Target, an acyl carrier protein from Actinomycetes: MTTQPTDLDTLEKLVIQQIEEETGHQNVTLAGKLNELDMDSLTFSEVLMNLERQLGVGLDLVETFEINRDTSVADLLRAISAEL

Starting binder, a nanobody: QVQLQESGGGLVQPGGSLRLSCAASGSISSTFAVGWYRQAPGKQREPVAISARRGVALYAEPVKGRFTISRDNAQNKVYLQMNSLKPEDTAVYYCWLSKPFGSGASWGQGTQVTVSS

Predicted starting complex, target first:
């Protein structure tokens, strides 16, 4: 089931779902800060690997995407969408 | 550092059309992602249309079929054709660009689009 999303809303749902599954947080929103969601480097890598599998595309973000205290779920969604 | 400047906003009646332009101060490569975001009063900035690095165009559901993103890399411009405009499309529209391997994005200053009778 590796199909490209047809729109941004579908991609948003996939990203939020993976964050919730890997971090255990619920009701994650685009405004959520990744550091407040317990998104350490290992968890981030697992989220990206799962998304790459679902999307069927390499997301070259493990080495290039910076997470600081201001980095949001919306920022990650933008970075993922840019790579498609 | 690339600077972005939007133009083409304005007041239009429901059902009308506008074409937004975004001029980049430097060369834009086909490997850059470009896009348009919008922010209505009291709401978060939201994605509208993205032309991704590998050629995928993605649209937010409310605009799908009505808006078309395009770009002219030779002229360093990004466009958003907006057809069948609705009052809920009223917002400040921002152009956006992300380079490969970059940790951030370049944003324009925004252009106001108002759809009203």
């Amino acid at each position: 089931m590796t199909t490209q999303p047809t729109d941004l809303d579908t991609l948003e749902k996939l990203v939020i779902q993976q964050i919730e599954e890997e971090t255990g947080h619920q009701n994650v929103t685009l405004a959520g800060k990744l550091n407040e969601l317990d998104m350490d480097s290992l968890t981030f890598s697992e989220v990206l690997m799962n998304l790459e599998r679902q999307l069927g595309v390499g997301l070259d973000l493990v080495e290039t995407f910076e997470i600081n205290r201001d980095t949001s779920v919306a920022d990650l969604l933008r970075a993922i969408s840019a790579e498609l | 550092q690339v600077q972005l400047q939007e133009s083409g906003g304005g007041l239009v009646q429901p059902g009308g059309s506008l074409r937004l332009s975004c001029a980049a101060s430097g060369s834009i490569s086909s490997t850059f992602a470009v896009g348009w975001y919008r922010q209505a009063p009291g709401k978060q900035r939201e994605p509208v249309a993205i032309s991704a690095r590998r050629g995928v165009a993605l649209y937010a559901e409310p605009v799908k079929g009505r808006f078309t993103i395009s770009r002219d890399n030779a002229q360093n411009k990004v466009y958003l054709q907006m057809n069948s405009l609705k009052p809920e499309d009223t917002a400040v529209y921002y152009c956006w660009l992300s380079k490969p391997f970059g940790s951030g994005a370049s944003w324009g200053q925004g252009t106001q689009v108002t759809v009203s009778s």

The site centered on the target's last helix, which carried Arg78, Ala82 and Glu83 and led into the terminal Leu84. The binder's CDR2 lay against the end of this helix and near the target's Leu8, while its Tyr37, Trp96 and Trp107 packed on Arg78. Its CDR3 reached the target loop around Thr64. Residues are numbered sequentially along each chain, without an antibody numbering scheme.

All structures and binding outcomes here were computed rather than measured. Each mutant was built from and compared with the best design so far, called the reference.

The S103P mutant was predicted to bind about as well as the starting design, which remained the reference. In CDR3, Ser103 had only brushed the target's Glu66, and proline only brushed Phe65. With so little contact either way, there was apparently little to gain or lose.

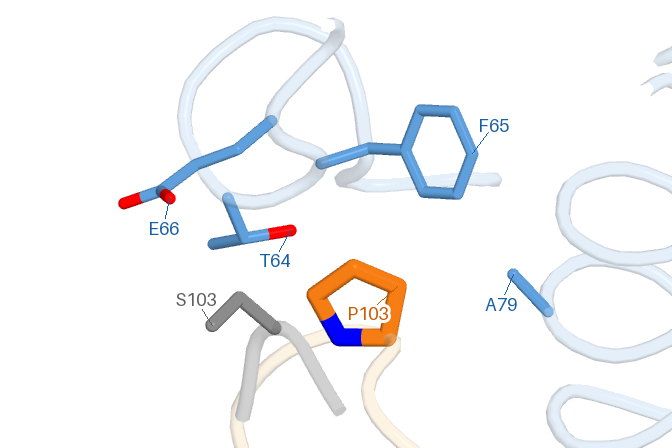
S103P beside the target's Thr64, Phe65, Glu66 and Ala79, with the old side chain gray, the new one orange and target residues blue. These views use one predicted model apiece and draw its polar contacts as dashes; the text goes by what most predictions agree on, which may be fewer bonds.

Versus the reference, the L58Y mutant was probably a far weaker binder, and it was set aside. Leu58 in CDR2 had packed against the target's Asp7, Leu8, Ser81 and Leu84. With tyrosine, the complex could not be modelled reliably, which suggested that a long, rigid ring did not fit where leucine had nestled.

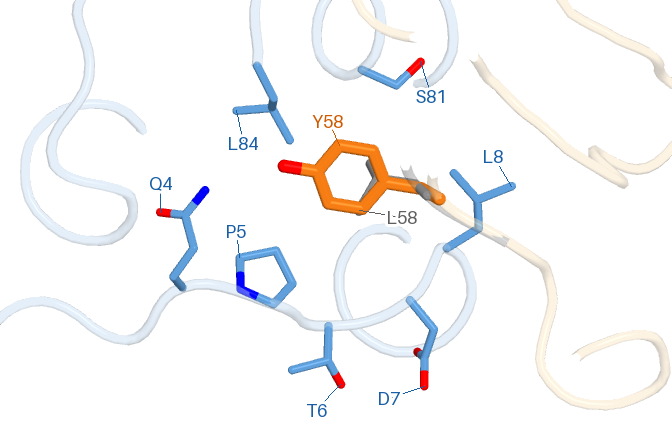
L58Y with the target's Gln4 to Leu8, Ser81 and Leu84.

G102S+G104S was predicted to favor complex formation, and this mutant became the reference. In CDR3, Gly102 had grazed the target's Thr64, whereas Ser102 grazed Arg78, Ala79 and Glu83. Ser104 lightly touched Arg78, where glycine had made no lasting contact. The binder's Ile50 gained packing on Ser81 and its Leu58 on Pro5 and Thr6, although Arg54 lost its salt bridge to Glu83. Replacing flexible glycines may have steadied the loop, but neither edit could be credited alone.

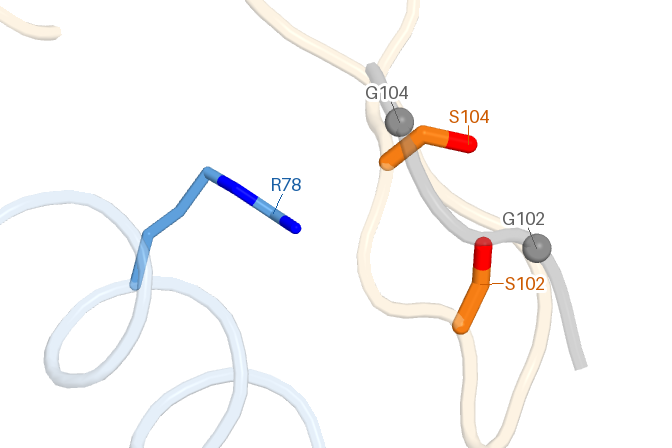
G102S+G104S near the target's Arg78.

The S98L mutant was predicted to engage the target about as strongly as the reference did, and it was not kept. Ser98 in CDR3 had skimmed the target's Arg78 and Ala82, while leucine packed on Ala79. The binder's Tyr37 gained a hydrogen bond to Arg78 and Phe101 gained packing on Thr64, but Trp96 lost its packing on Ala82. These changes may have cancelled out.

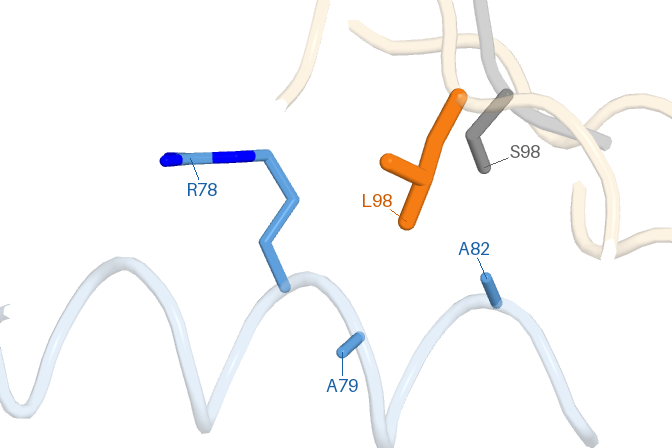
S98L with the target's Arg78, Ala79 and Ala82.

The S103P mutant, now built on the two new serines, was expected to bind more avidly than the reference and replaced it. Here Ser103 had hydrogen-bonded to the backbone of the target's Thr64 and Glu66, packed on Phe65 and bonded to Arg78 through its own backbone. Proline gave up those bonds and packed on Thr64 and Phe65. Its rigid, nonpolar ring may have suited the altered loop. An edit that had been neutral earlier was thus worth retesting once its neighbors had changed.

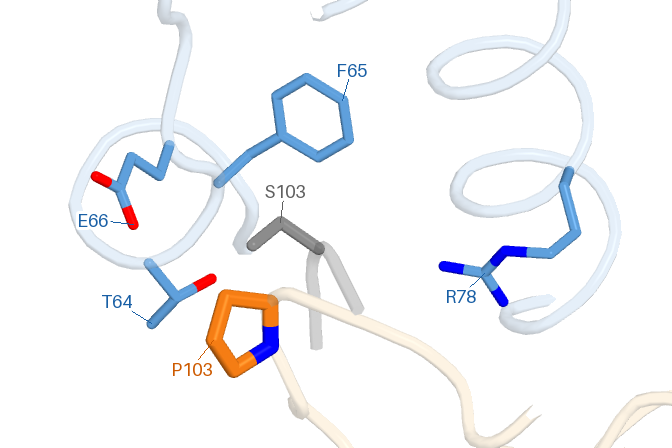
S103P with the target's Thr64, Phe65, Glu66 and Arg78.

Against this reference, the V56Y mutant was probably a much weaker binder, and it was dropped. Val56 in CDR2 had packed on the target's Leu84. Tyrosine kept that contact, added packing on Gln4 and hydrogen-bonded to the backbone of Pro5. These additions did not explain the decline, though a bulky ring may have been awkward to fit between the target's two ends.

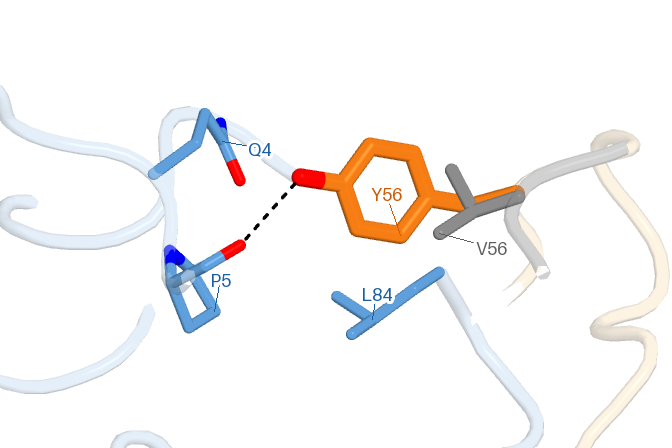
V56Y with the target's Gln4, Pro5 and Leu84.

V56Y+F101G was predicted to disfavor complex formation and was not carried forward. Tyr56 packed on the target's Leu84, as valine had. Phe101 in CDR3 had packed on Asp60 and made a backbone hydrogen bond to Glu83, whereas glycine merely grazed Thr64. The binder's Gln44 also lost its packing on Ala31. Since Tyr56 had fared poorly by itself, the decline could not be pinned on the glycine.

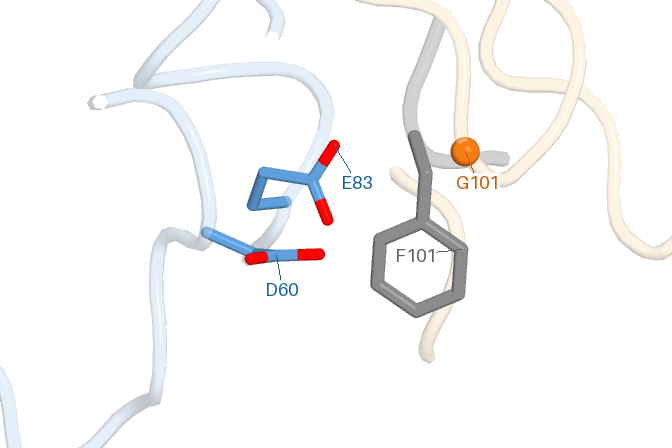
The F101G edit with the target's Asp60 and Glu83.

The P100A mutant was predicted to engage the target far less strongly than the reference did, and it was discarded. Pro100 in CDR3 had made no lasting contact, and alanine only brushed the target's Glu83. The binder's Phe101 gained packing on Leu61 and Thr64, but Tyr37 and Gln44 lost hydrogen bonds to the backbone of Ala74 and Ala31, and Leu58 left Pro5. Proline restricts the backbone, so it may have held a loop shape on which distant contacts depended.

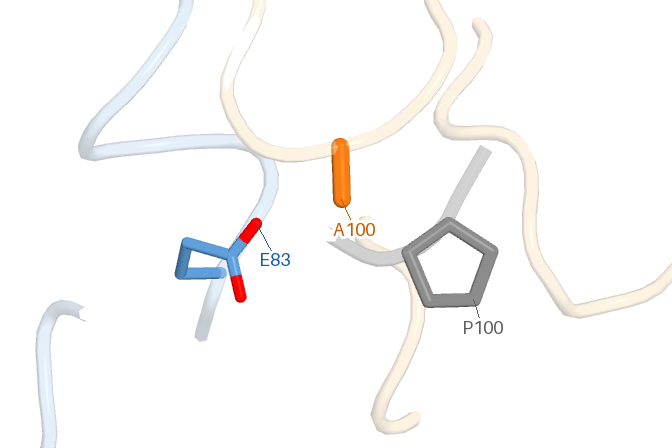
P100A near the target's Glu83.

The R53I mutant was expected to bind less avidly than the reference, which stayed in place. Arg53 in CDR2 had formed a salt bridge with the target's Glu83 and a backbone-to-backbone hydrogen bond with Ala82. Isoleucine kept the backbone bond and packed on both residues, but could not pair with the acid. A new salt bridge from the binder's Arg45 to Asp75 apparently did not compensate.

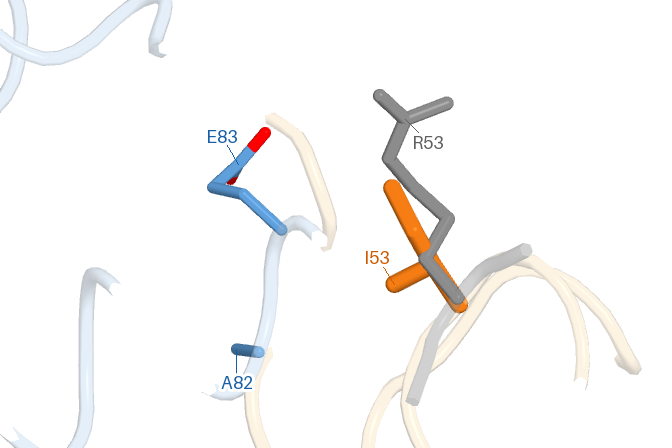
R53I with the target's Ala82 and Glu83.

Versus the reference, the F101L+A105G mutant was probably the stronger binder, and both edits were carried forward. Leu101 packed on the target's Thr64, replacing phenylalanine's contacts with Asp60 and Glu83. Gly105, also in CDR3, gave up alanine's packing on Arg78. Meanwhile the binder's Arg54 regained its salt bridge to Glu83, packed on Val57 and hydrogen-bonded to the backbone of Gly58. The smaller side chains may have let CDR2 settle more closely, though their separate roles were not resolved.

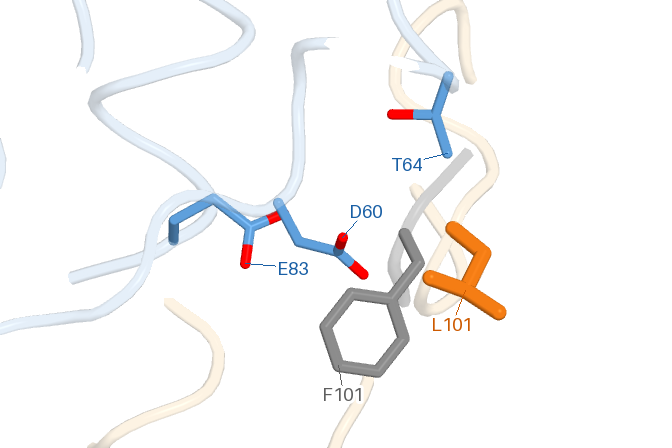
The F101L edit with the target's Asp60, Thr64 and Glu83.

V56Y+G105A was predicted to disfavor complex formation strongly and was rejected. Tyr56 still packed on the target's Leu84, and Ala105 restored packing on Arg78. However, the binder's Arg54 lost its bond to Gly58, Leu101 left Thr64 and Pro103 left Leu61. Framework gains at the target's Ala74 and Leu77 seemed insufficient to offset this. With Tyr56 present, the effect of alanine itself remained unclear.

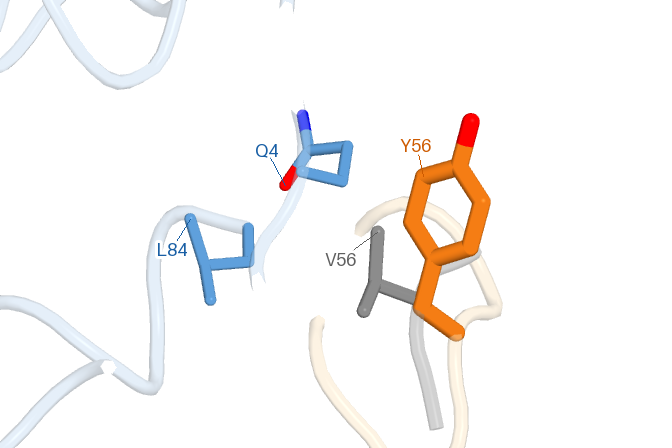
The V56Y edit with the target's Gln4 and Leu84.

The F32D mutant was predicted to engage the target more strongly than the reference did, and it became the new reference. Neither phenylalanine nor aspartate at this CDR1 position made a lasting contact with the target, so the contacts did not explain the gain. An indirect effect on the neighboring loops was one possibility.

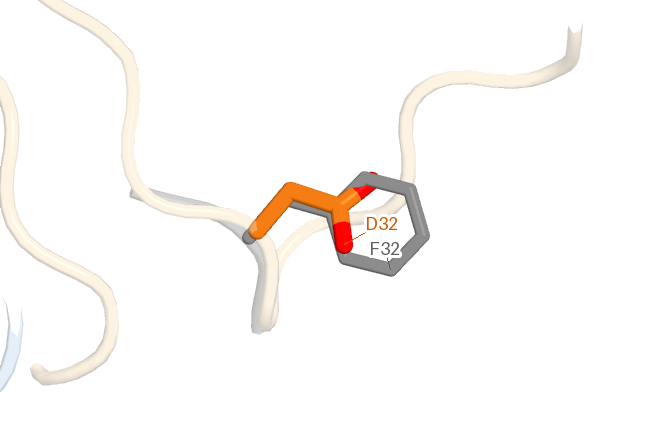
F32D, with no target residue close enough to be drawn.

The W96Y+S104Y mutant was expected to bind far less avidly than the reference and was not kept. Trp96 in CDR3 had packed on the target's Arg78 and Ala82, but the smaller tyrosine reached only Arg78. Tyr104 traded serine's light touch on Arg78 for packing on Phe65 and a hydrogen bond to the backbone of Glu66. The binder's Ile50 also left Ser81, and Gln44 lost its packing on Ala31. Looser packing along the helix was a plausible cause, but either edit could have been responsible.

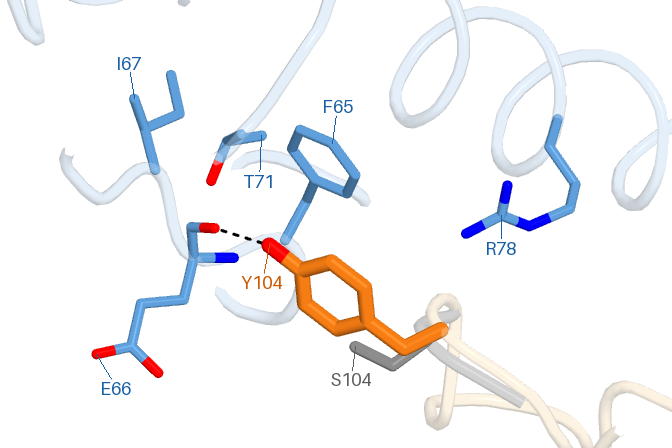
The S104Y edit with the target's Phe65, Glu66, Ile67, Thr71 and Arg78.

Versus the reference, the V56Y+G105A mutant, this time carrying Asp32, was probably a far weaker binder, and it was set aside. Val56 now had a backbone-to-backbone hydrogen bond with the target's Leu84 as well as packing on it. Tyrosine packed on Gln4 and Leu84 but lost that bond, while Ala105 again packed on Arg78. Despite new hydrogen bonds from the binder's Tyr37, its Arg54 lost the Glu83 salt bridge and Leu101 left Thr64, suggesting that the loops sat less well.

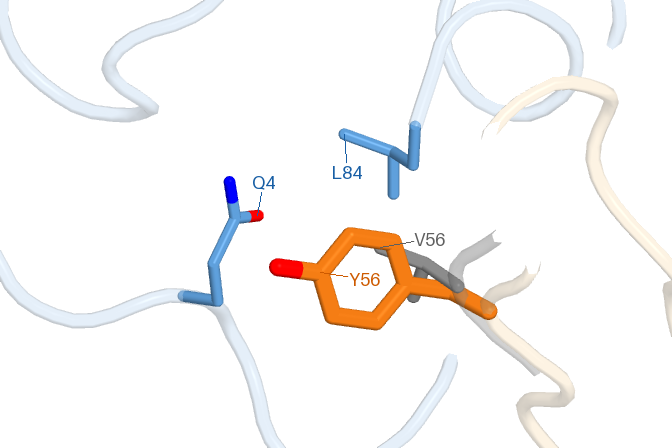
The V56Y edit beside the target's Gln4 and Leu84.

S29F+V56Y was predicted to disfavor complex formation, leaving the reference unchanged. Position 29 in CDR1 had no lasting target contact as either serine or phenylalanine. Tyr56 hydrogen-bonded to the target's Gln4 and packed on Leu84, but again lacked valine's backbone bond. The binder's Ile50 left Ser81, and Leu58 shifted from Asp7 to Ser81. Its earlier showings made tyrosine the likelier cause, although Phe29 was never tested alone.

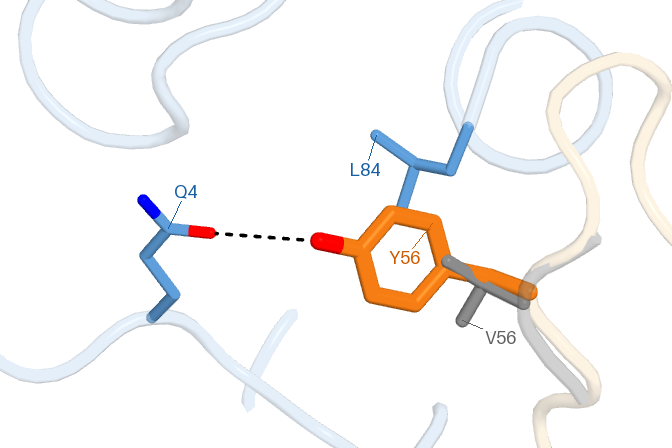
The V56Y edit near the target's Gln4 and Leu84.

The R53W mutant was predicted to engage the target much less strongly than the reference did, and it was dropped. Arg53 had packed on the target's Ala82 and Glu83, bonded to the backbone of the former and paired with the charge of the latter. Tryptophan yielded no dependable model of the complex. Like isoleucine, it lacked a positive charge, and its bulk may have added to the penalty.

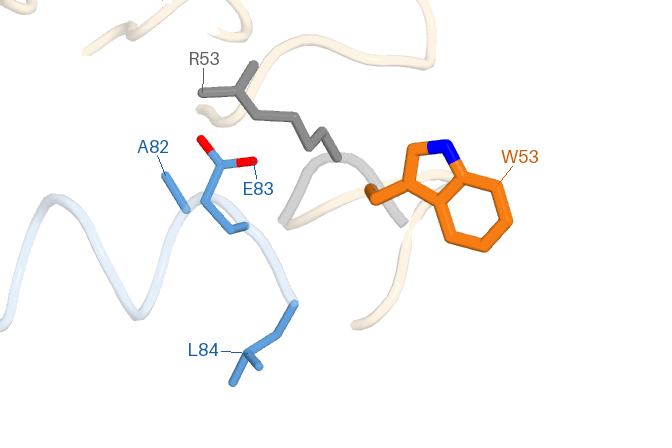
R53W laid onto the earlier design's pose, with the target's Ala82, Glu83 and Leu84.

The A33V+S104D mutant was expected to bind far less avidly than the reference and was discarded. Val33 in CDR1 packed on the target's Ala82 as alanine had, but the binder's Arg53 lost its packing there and Ile50 left Ser81. Asp104 replaced serine's light touch on Arg78 with a negative charge close to Glu66. Crowding at the helix and charge repulsion were both plausible, and this mutant could not separate them.

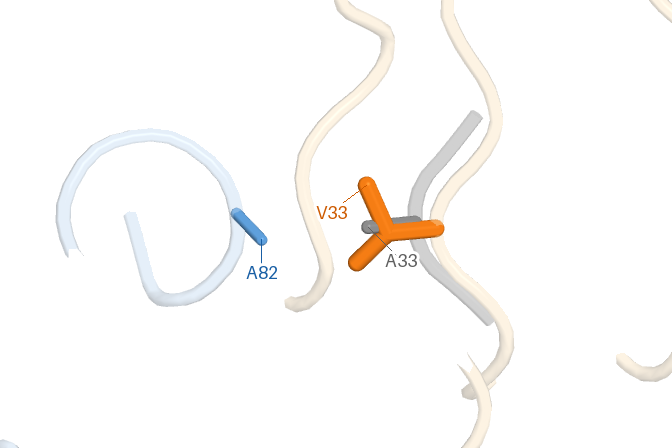
The A33V edit with the target's Ala82.

The best design overall carried F32D+F101L+G102S+S103P+G104S+A105G. It had a confidently modelled interface and was predicted to bind far better than the starting nanobody.

Final binder: QVQLQESGGGLVQPGGSLRLSCAASGSISSTDAVGWYRQAPGKQREPVAISARRGVALYAEPVKGRFTISRDNAQNKVYLQMNSLKPEDTAVYYCWLSKPLSPSGSWGQGTQVTVSS

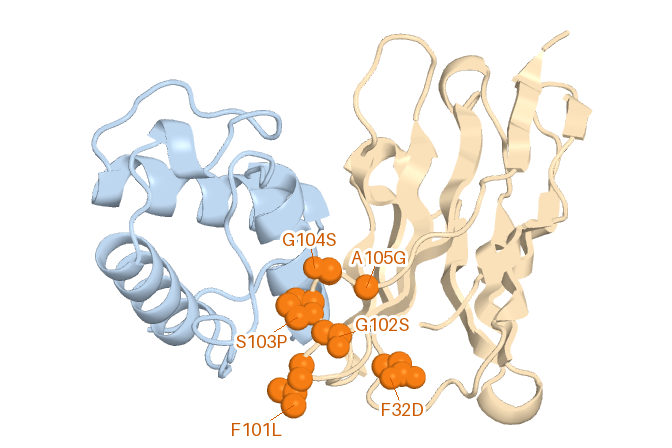
The whole final complex, with the target pale blue, the binder pale orange and side chains that differ from the start shown as orange spheres.

For this target, the predictions favored a binder that gripped the end of the last helix through CDR2. Arginines at binder positions 53 and 54 paired with the target's Glu83, and backbone hydrogen bonds held Ala82 and Leu84. Modest aliphatic side chains supplied the packing, with Val56 on Leu84, Ile50 and Leu58 on Leu8, and Ala33 and Ala52 on Ala82. The binder's aromatic Tyr37, Trp96 and Trp107 lay against Arg78, while its Lys64 paired with Asp7.

In CDR3, the predictions favored proline at 100 and 103, with Leu101 and Pro103 packing on the target's Thr64 loop and small residues at 102, 104 and 105, though several of these arrived only in pairs. Asp32 was favored for reasons the contacts did not reveal. The edits to avoid were large aromatics at 53, 56 or 58, loss of the charge at 53 and removal of Pro100. Changes at 33 and 96, and a bulky or acidic residue at 104, were also suspect, but were seen only in combination.